# Editing a minibinder against a BON domain-containing protein

The target is a BON domain-containing protein from Nitrososphaerota, possibly a single domain of it.

Target sequence: MLTVIKKHSNFNKILLIFFTFINKFHHLRIMTTMIQVNLEVGNVDSAEEWTNEIVNVYADMEISDVSISGNKISFKAGLSGMDDTTGDDIKLKIDEYATMSDVEIKNISC

Starting binder sequence: DFPFEIFRRRLNKDFPGDEELHRLFRRFHERYGHLMAQPPAGEAVYRFMLSLFYILRENRGNKAEARRQIIARLEAALA

Structure prediction before any mutation:
Amino acid sequence: MLTVIKKHSNFNKILLIFFTFINKFHHLRIMTTMIQVNLEVGNVDSAEEWTNEIVNVYADMEISDVSISGNKISFKAGLSGMDDTTGDDIKLKIDEYATMSDVEIKNISC
Amino acid sequence: DFPFEIFRRRLNKDFPGDEELHRLFRRFHERYGHLMAQPPAGEAVYRFMLSLFYILRENRGNKAEARRQIIARLEAALA
């Protein structure tokens, strides 16, 4: 906790804004909403490797309960600290990742 | 340094030895790469990078056209 900074300057104002932002996040104790994702992909060498890289692509994405059978993939996904995430939010990120990775999505439900 | 690293790999695969294209992308990355962590500019850079991937997808099988469109966008961003 950086409550001891007392001098008023542009640098101190920046620190206060940053501290206020962090404190608001902690105070709300926001739980991450997790969305069930089911999809089928084409043209991948490994559905497991493709799926596991999502969290490296999106630092704010949380993934759990991964189940893969061939090219059919299911998992739960959320955006860290956001309790209002929708299936469309997750689908958008998955569509973008598929585009960047040159992977065809045959079907997806979120 | 996502999405820059993924796109660089695609350039190496699809346009090996294309020094002009790789140099333009390196200059773009050097000028704008640091903005990825700085909203709202980071969103604009991400969207720009995504548009380059769309060019690759829309022009699969026509690398000359993909190259032309990517160079045009990179030159516009570096102007």

All structures and changes in binding described here are computational predictions, and none has been measured in the laboratory.

## Trial 1: arginine 47 to histidine and arginine 57 to valine

These edits to the binder, made with the starting design as the template, are predicted to be very harmful. In the template's third helix, Arg57 packs against target Thr99, while Arg47 has no steady partner. The variant cannot be placed reliably on the target, perhaps because valine lacks arginine's reach and charge.

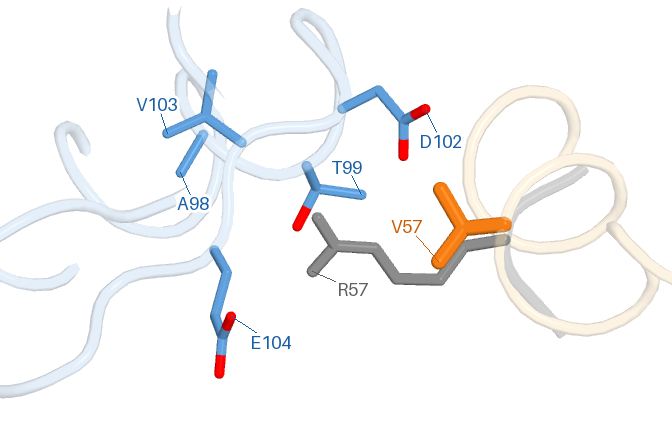
Binder arginine 57 to valine near target Thr99 and Asp102, with the old side chain gray, the new one orange and target residues blue. Only one of the repeated predictions is pictured each time, with dashes for its possible hydrogen bonds; the text follows the consensus of the predictions, so the two can differ.

## Trial 2: arginine 57 to histidine and arginine 60 to tyrosine

Predicted binding is greatly reduced. The binder gives up Arg57, which rests on target Thr99, and the loop residue Arg60, which forms a salt bridge with target Asp102. No dependable complex emerges, plausibly because neither replacement offers a full positive charge to this acidic region.

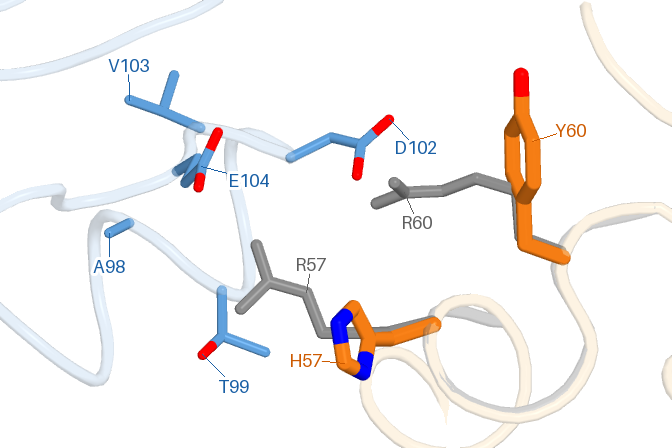
Binder arginine 57 to histidine and arginine 60 to tyrosine near target Thr99 and Asp102.

## Trial 3: phenylalanine 2 to histidine and lysine 13 to arginine

This pair, in the binder's first helix, comes out ahead in the prediction and gives the new template. Phe2 packs against target Val57 and Met100, whereas His2 lies against Asn56 and Val57 and hydrogen-bonds to Glu53 and the Asn56 backbone. Lys13 has no stable contact, but Arg13 forms a salt bridge with target Asp102. Both edits add polar interactions, so either could be responsible.

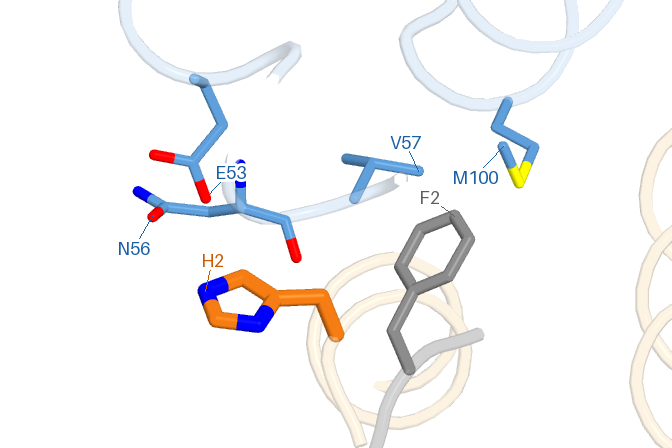
Binder phenylalanine 2 to histidine beside target Glu53, Asn56, Val57 and Met100.

## Trial 4: proline 3 to serine and arginine 47 to tryptophan

The calculation strongly disfavors these edits. Binder Pro3 packs on target Met100, and Arg47 in this template pairs with target Glu96. In the variant, Ser3 hydrogen-bonds to target Lys93 and Glu96, and Trp47 lies on Val57, Tyr58 and Met100. The binder shifts, losing His2's packing and the hydrogen bond from its Tyr46 to target Tyr58. The new contacts apparently cannot make up for the displaced ones.

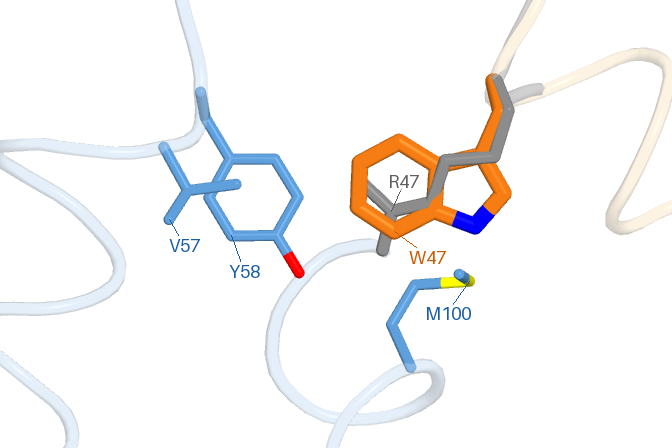
Binder arginine 47 to tryptophan beside target Val57, Tyr58 and Met100.

## Trial 5: isoleucine 6 to asparagine, phenylalanine 53 to asparagine and arginine 57 to valine

The combination is predicted to be harmful. In the template, Ile6 grazes target Val57 and Met100, Phe53 packs on Met100, and Arg57 both packs against and hydrogen-bonds to Thr99. The variant docks differently, with Val57 on target Met82 and the new asparagines only brushing Thr86 and Asp89. Removing nonpolar cover from Met100 may help unseat it.

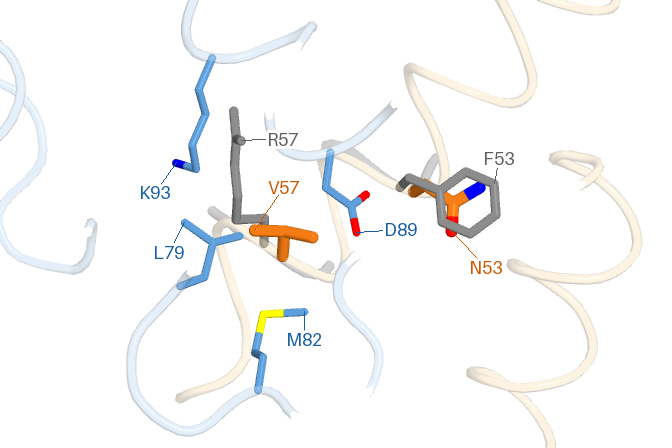
Binder arginine 57 to valine and phenylalanine 53 to asparagine, with target Leu79, Met82, Asp89 and Lys93.

## Trial 6: tyrosine 54 to phenylalanine and arginine 57 to alanine

The variant falls far behind in the prediction, with no well-defined placement. Binder Tyr54 and Arg57 both pack on target Thr99. Phenylalanine keeps the ring but drops the hydroxyl, while alanine removes nearly the whole arginine side chain, including its hydrogen bond to Thr99. The larger change seems the likelier cause, though neither is isolated.

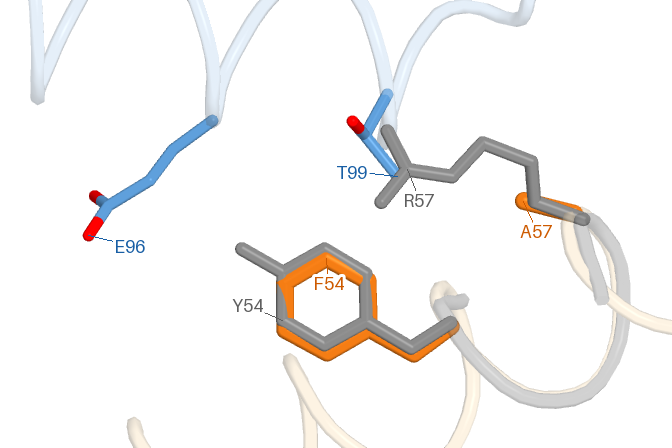
Binder tyrosine 54 to phenylalanine and arginine 57 to alanine near target Glu96 and Thr99.

## Trial 7: tyrosine 46 to tryptophan and arginine 60 to lysine

These edits are predicted to be harmless but bring no gain, so the template stays. Binder Tyr46 hydrogen-bonds to target Tyr58 and Glu96 and packs against them and Met100. In a shifted complex, Trp46 lacks those hydrogen bonds but packs on target Val57, Tyr58 and Met100, which may compensate. Lys60 preserves the salt bridge to target Asp102.

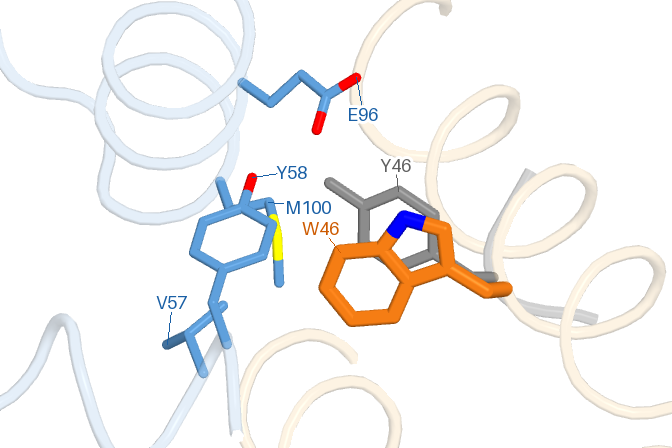
Binder tyrosine 46 to tryptophan among target Val57, Tyr58, Glu96 and Met100.

## Trial 8: proline 3 to isoleucine and isoleucine 6 to lysine

Predicted binding is improved, and the variant becomes the template. Binder Ile3 packs on target Met100, as proline did. Where Ile6 made only glancing contact, Lys6 lays its chain along target Met100 and Ser101, hydrogen-bonds to Ser101 and forms a salt bridge with Glu53. That fuller engagement may contribute to the gain.

Elsewhere, binder Arg10 gains a hydrogen bond to the target's Thr99 backbone, and Tyr54 gains one to Asp95. Binder His2 moves from target Asn56 to Tyr58, with which Tyr46 loses contact.

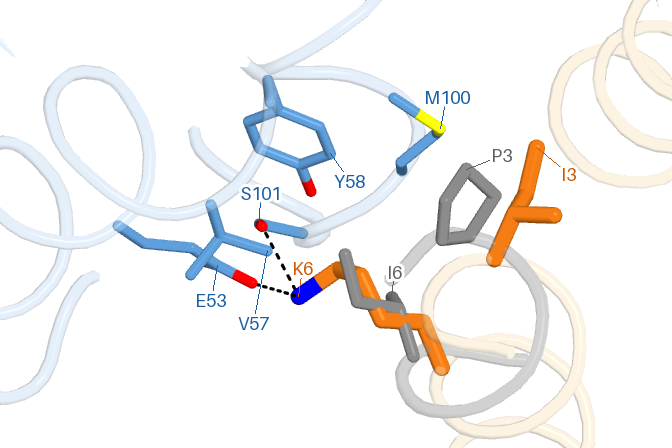
Binder isoleucine 6 to lysine and proline 3 to isoleucine near target Glu53, Met100 and Ser101.

## Trial 9: lysine 6 to leucine, arginine 10 to aspartate and arginine 13 to leucine

This set is heavily disfavored by the calculation, which finds no convincing complex. It removes Lys6's salt bridge to target Glu53, Arg10's contacts with Thr99 and Asp102, and Arg13's salt bridge to Asp102. The binder's first helix loses much of its positive charge, and its new Asp10 could repel target Asp102. No single edit can be blamed.

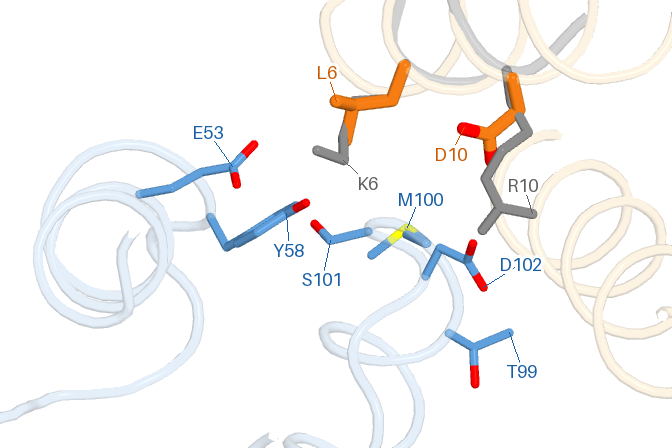
Binder lysine 6 to leucine and arginine 10 to aspartate near target Glu53, Thr99 and Asp102.

## Trial 10: phenylalanine 53 to histidine and tyrosine 54 to arginine

The pair comes out behind in the prediction. Binder His53 retains phenylalanine's packing on target Met100, adds Thr99 and hydrogen-bonds to the Met100 backbone. Arg54, however, only skims target Asp95, Glu96 and Thr99, where tyrosine hydrogen-bonded to Asp95 and packed on Thr99. Binder Lys6 also leaves Met100, and Arg10 loses its backbone hydrogen bond, although Leu50 gains contact with target Thr99. Positive charge near acidic residues seems insufficient without a good fit.

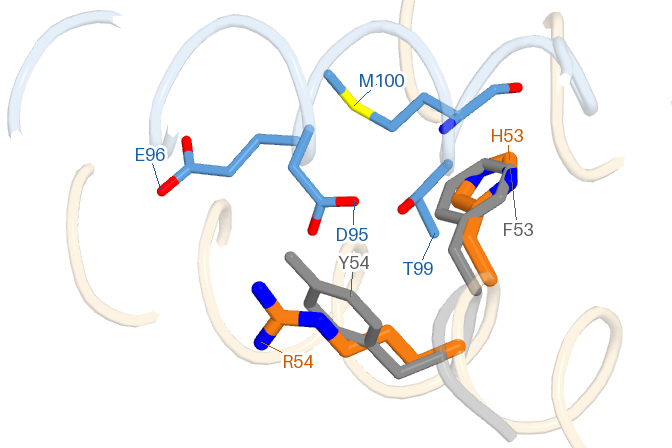
Binder tyrosine 54 to arginine and phenylalanine 53 to histidine beside target Asp95, Glu96, Thr99 and Met100.

## Trial 11: leucine 50 to tyrosine and phenylalanine 53 to aspartate

Predicted binding is sharply reduced, and the binder's position becomes uncertain. Binder Leu50 and Phe53 both cover target Met100, with Leu50 also against Glu96. Tyrosine may be too bulky here, and aspartate would bring a negative charge against a nonpolar side chain on an already acidic surface.

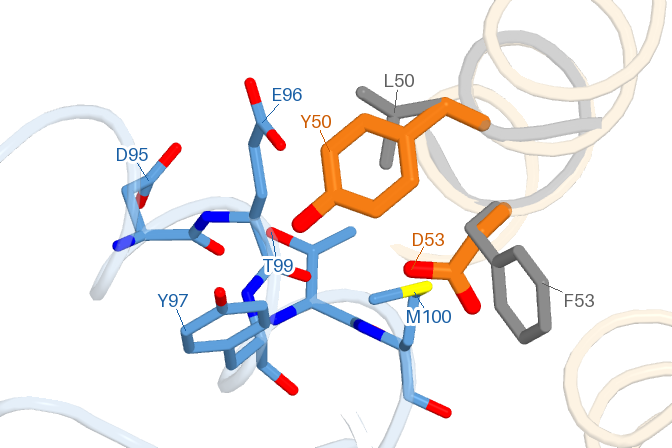
Binder leucine 50 to tyrosine and phenylalanine 53 to aspartate near target Glu96 and Met100.

## Trial 12: histidine 2 to leucine and arginine 57 to histidine

These edits are predicted to do substantial harm, leaving no reliable complex. Binder His2 packs on target Val57 and Tyr58 and hydrogen-bonds to Glu53, which a leucine side chain cannot do. Binder Arg57 now pairs with target Asp95 as well as holding Thr99, and the shorter, mostly neutral histidine probably cannot do both.

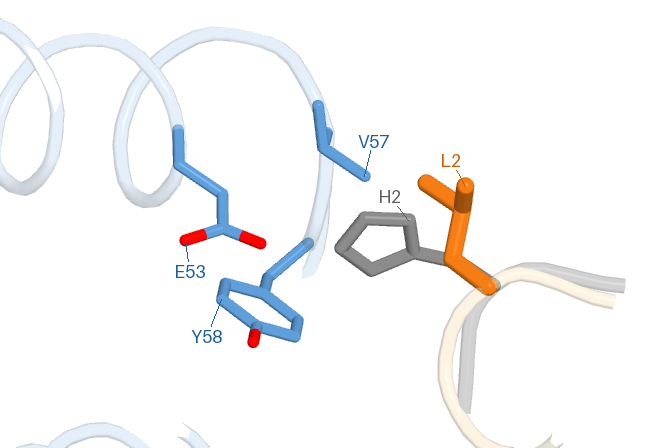
Binder histidine 2 to leucine near target Glu53, Val57 and Tyr58.

## Trial 13: arginine 13 to asparagine and leucine 50 to phenylalanine

The variant comes out well behind in the prediction and has no settled position. Neutral Asn13 cannot replace the binder's salt bridge to target Asp102. Phenylalanine is nonpolar like Leu50, but its rigid ring may not fit the space against target Glu96 and Met100.

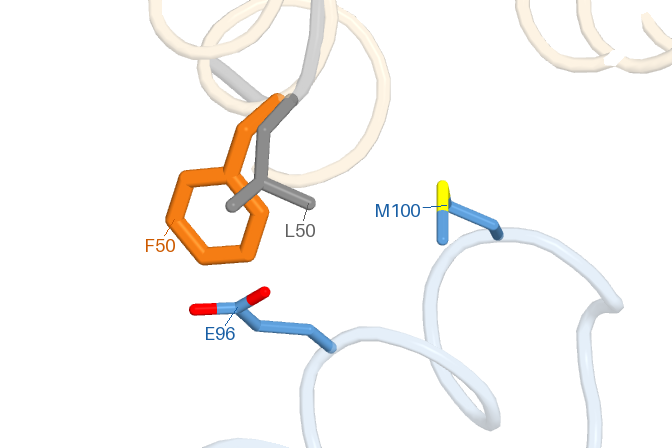
Binder leucine 50 to phenylalanine beside target Glu96 and Met100.

## Trial 14: phenylalanine 53 to valine, tyrosine 54 to phenylalanine and arginine 60 to tyrosine

The calculation weighs heavily against this combination and gives no trustworthy placement. Binder Val53 offers less surface to target Met100, Phe54 lacks the hydroxyl that bonds to Asp95, and Tyr60 lacks the charge that pairs with Asp102. These losses may add up.

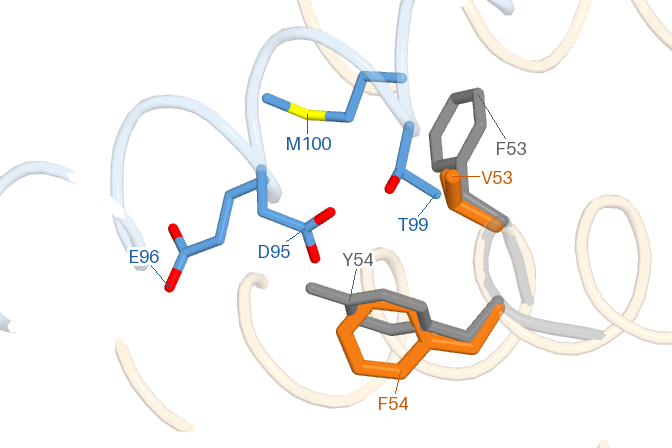
Binder tyrosine 54 to phenylalanine and phenylalanine 53 to valine near target Asp95, Thr99 and Met100.

## Trial 15: phenylalanine 53 to glutamine and arginine 60 to histidine

Predicted binding is much reduced, again without a well-defined complex. Glutamine replaces the binder's ring on target Met100 with a flexible polar group, and histidine is unlikely to sustain Arg60's salt bridge to target Asp102. Either change could be enough.

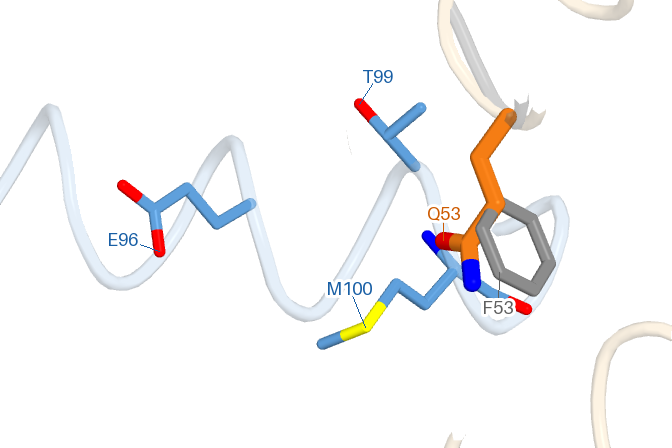
Binder phenylalanine 53 to glutamine near target Glu96, Thr99 and Met100.

## Trial 16: arginine 13 to lysine, tyrosine 54 to aspartate and arginine 60 to glutamate

Together these are predicted to be highly harmful, and docking is uncertain. Binder position 13 returns to lysine, which made no stable contact in the starting design. Asp54 and Glu60 put negative charges where the template engages target Asp95 and Asp102, making repulsion a likely cause.

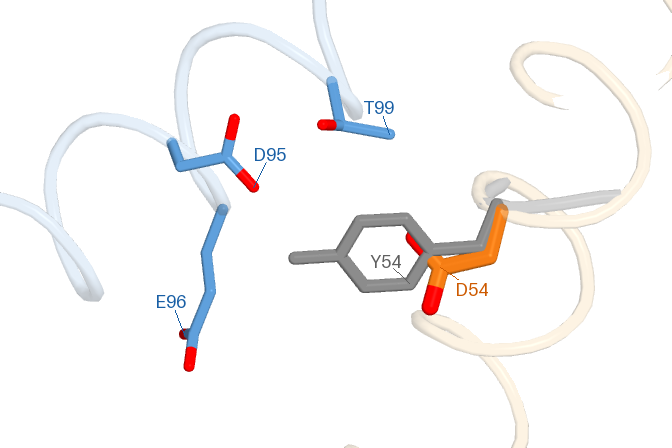
Binder tyrosine 54 to aspartate near target Asp95, Glu96 and Thr99.

## Trial 17: alanine 41 to proline, arginine 57 to lysine and lysine 63 to leucine

The calculation favors this set, which is carried forward as the template. Binder Lys57 keeps arginine's salt bridge to target Asp95 and its packing on Thr99, suggesting that length and charge suit this position. The hydrogen bond to Thr99 disappears, as does that from binder Tyr46 to target Glu96. Positions 41 and 63, in the binder's third and fourth helices, have no steady target contact before or after. The contacts do not explain the gain.

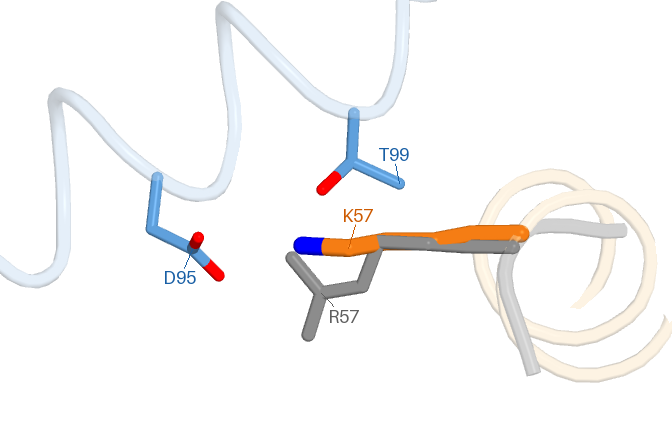
Binder arginine 57 to lysine beside target Asp95 and Thr99.

## Trial 18: isoleucine 3 to leucine, leucine 50 to arginine and arginine 60 to isoleucine

This variant trails far behind in the prediction, with no clear binding position. The change at binder position 3, against target Met100, is chemically mild. Arg50, however, brings a long charged side chain into the packing on target Glu96 and Met100, and Ile60 cannot form the salt bridge to Asp102. These look the more disruptive edits.

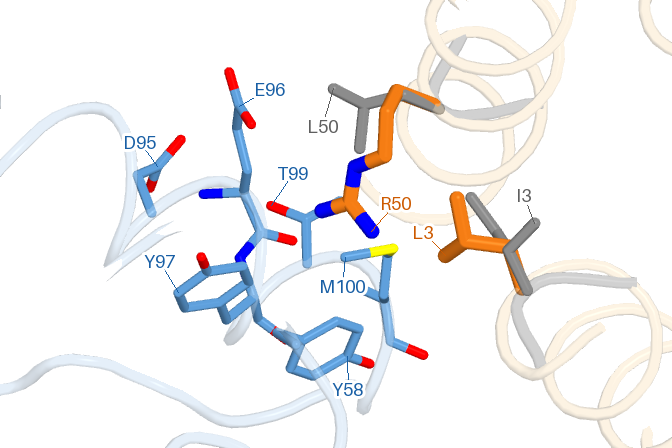
Binder leucine 50 to arginine and isoleucine 3 to leucine near target Tyr58, Glu96 and Met100.

## Trial 19: isoleucine 3 to valine and lysine 6 to leucine

The pair is predicted to be helpful and is kept. Binder Val3 still packs on target Met100. Leu6 gives up lysine's contacts with target Glu53, Met100 and Ser101 and packs on Tyr97 instead. As the binder shifts, its Arg9 takes over the salt bridge to Glu53, His2 returns from target Tyr58 to Asn56, and Tyr46 regains its hydrogen bond to Tyr58. Binder Phe53 loses contact with target Thr99, and Tyr54 its bond to Asp95.

Leucine at position 6 also appeared in trial 9, so that result probably owes more to the accompanying loss of binder Arg10 and Arg13.

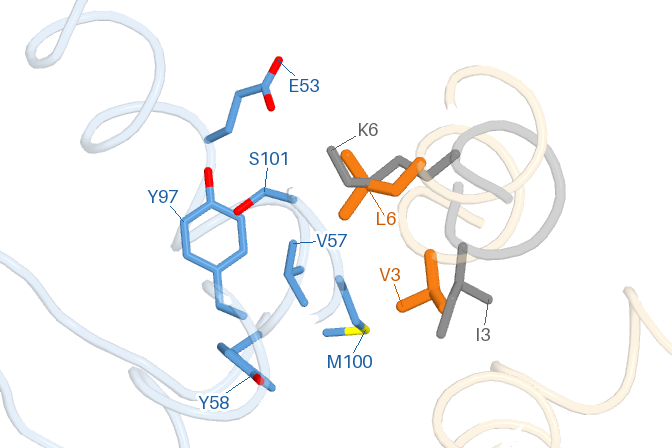
Binder lysine 6 to leucine and isoleucine 3 to valine near target Glu53, Tyr97 and Met100.

## The resulting design and what the target asks of a binder

The design from trial 19 is the best overall, with a confidently modelled interface and predicted binding far better than at the start. It carries His2, Val3, Leu6, Arg13, Pro41, Lys57 and Leu63.

Final binder sequence: DHVFELFRRRLNRDFPGDEELHRLFRRFHERYGHLMAQPPPGEAVYRFMLSLFYILKENRGNLAEARRQIIARLEAALA

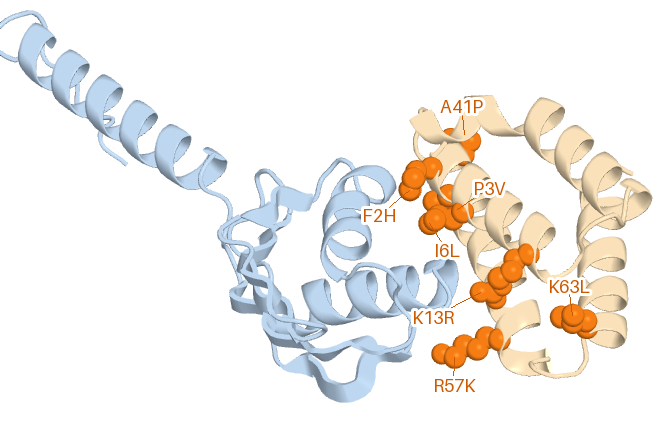
The final complex, with the target pale blue, the binder pale orange and side chains that differ from the start as orange spheres.

The predictions favor a nonpolar cover over target Met100, formed by binder Val3, Leu50, Phe53 and the ring of Tyr46, which also hydrogen-bonds to target Tyr58 and Glu96. Around this center, binder His2 rests on target Asn56 and Val57, Leu6 on Tyr97, and Tyr54 on Thr99. Position 6 accepts lysine or leucine, and position 46 appears to tolerate tryptophan.

They also favor positive side chains facing the acidic rim: binder Arg9 for target Glu53, Arg47 for Glu96, and Arg10 and Arg13 for Asp102. Arginine or lysine is preferred at binder positions 57 and 60, although neither position is among the final model's contacts.

Because edits always came in groups, these preferences are inferences. The calculation consistently disfavors variants that add acidic residues at the interface, remove the charge at binder position 57 or 60, enlarge Leu50, or replace Phe53 or Tyr54.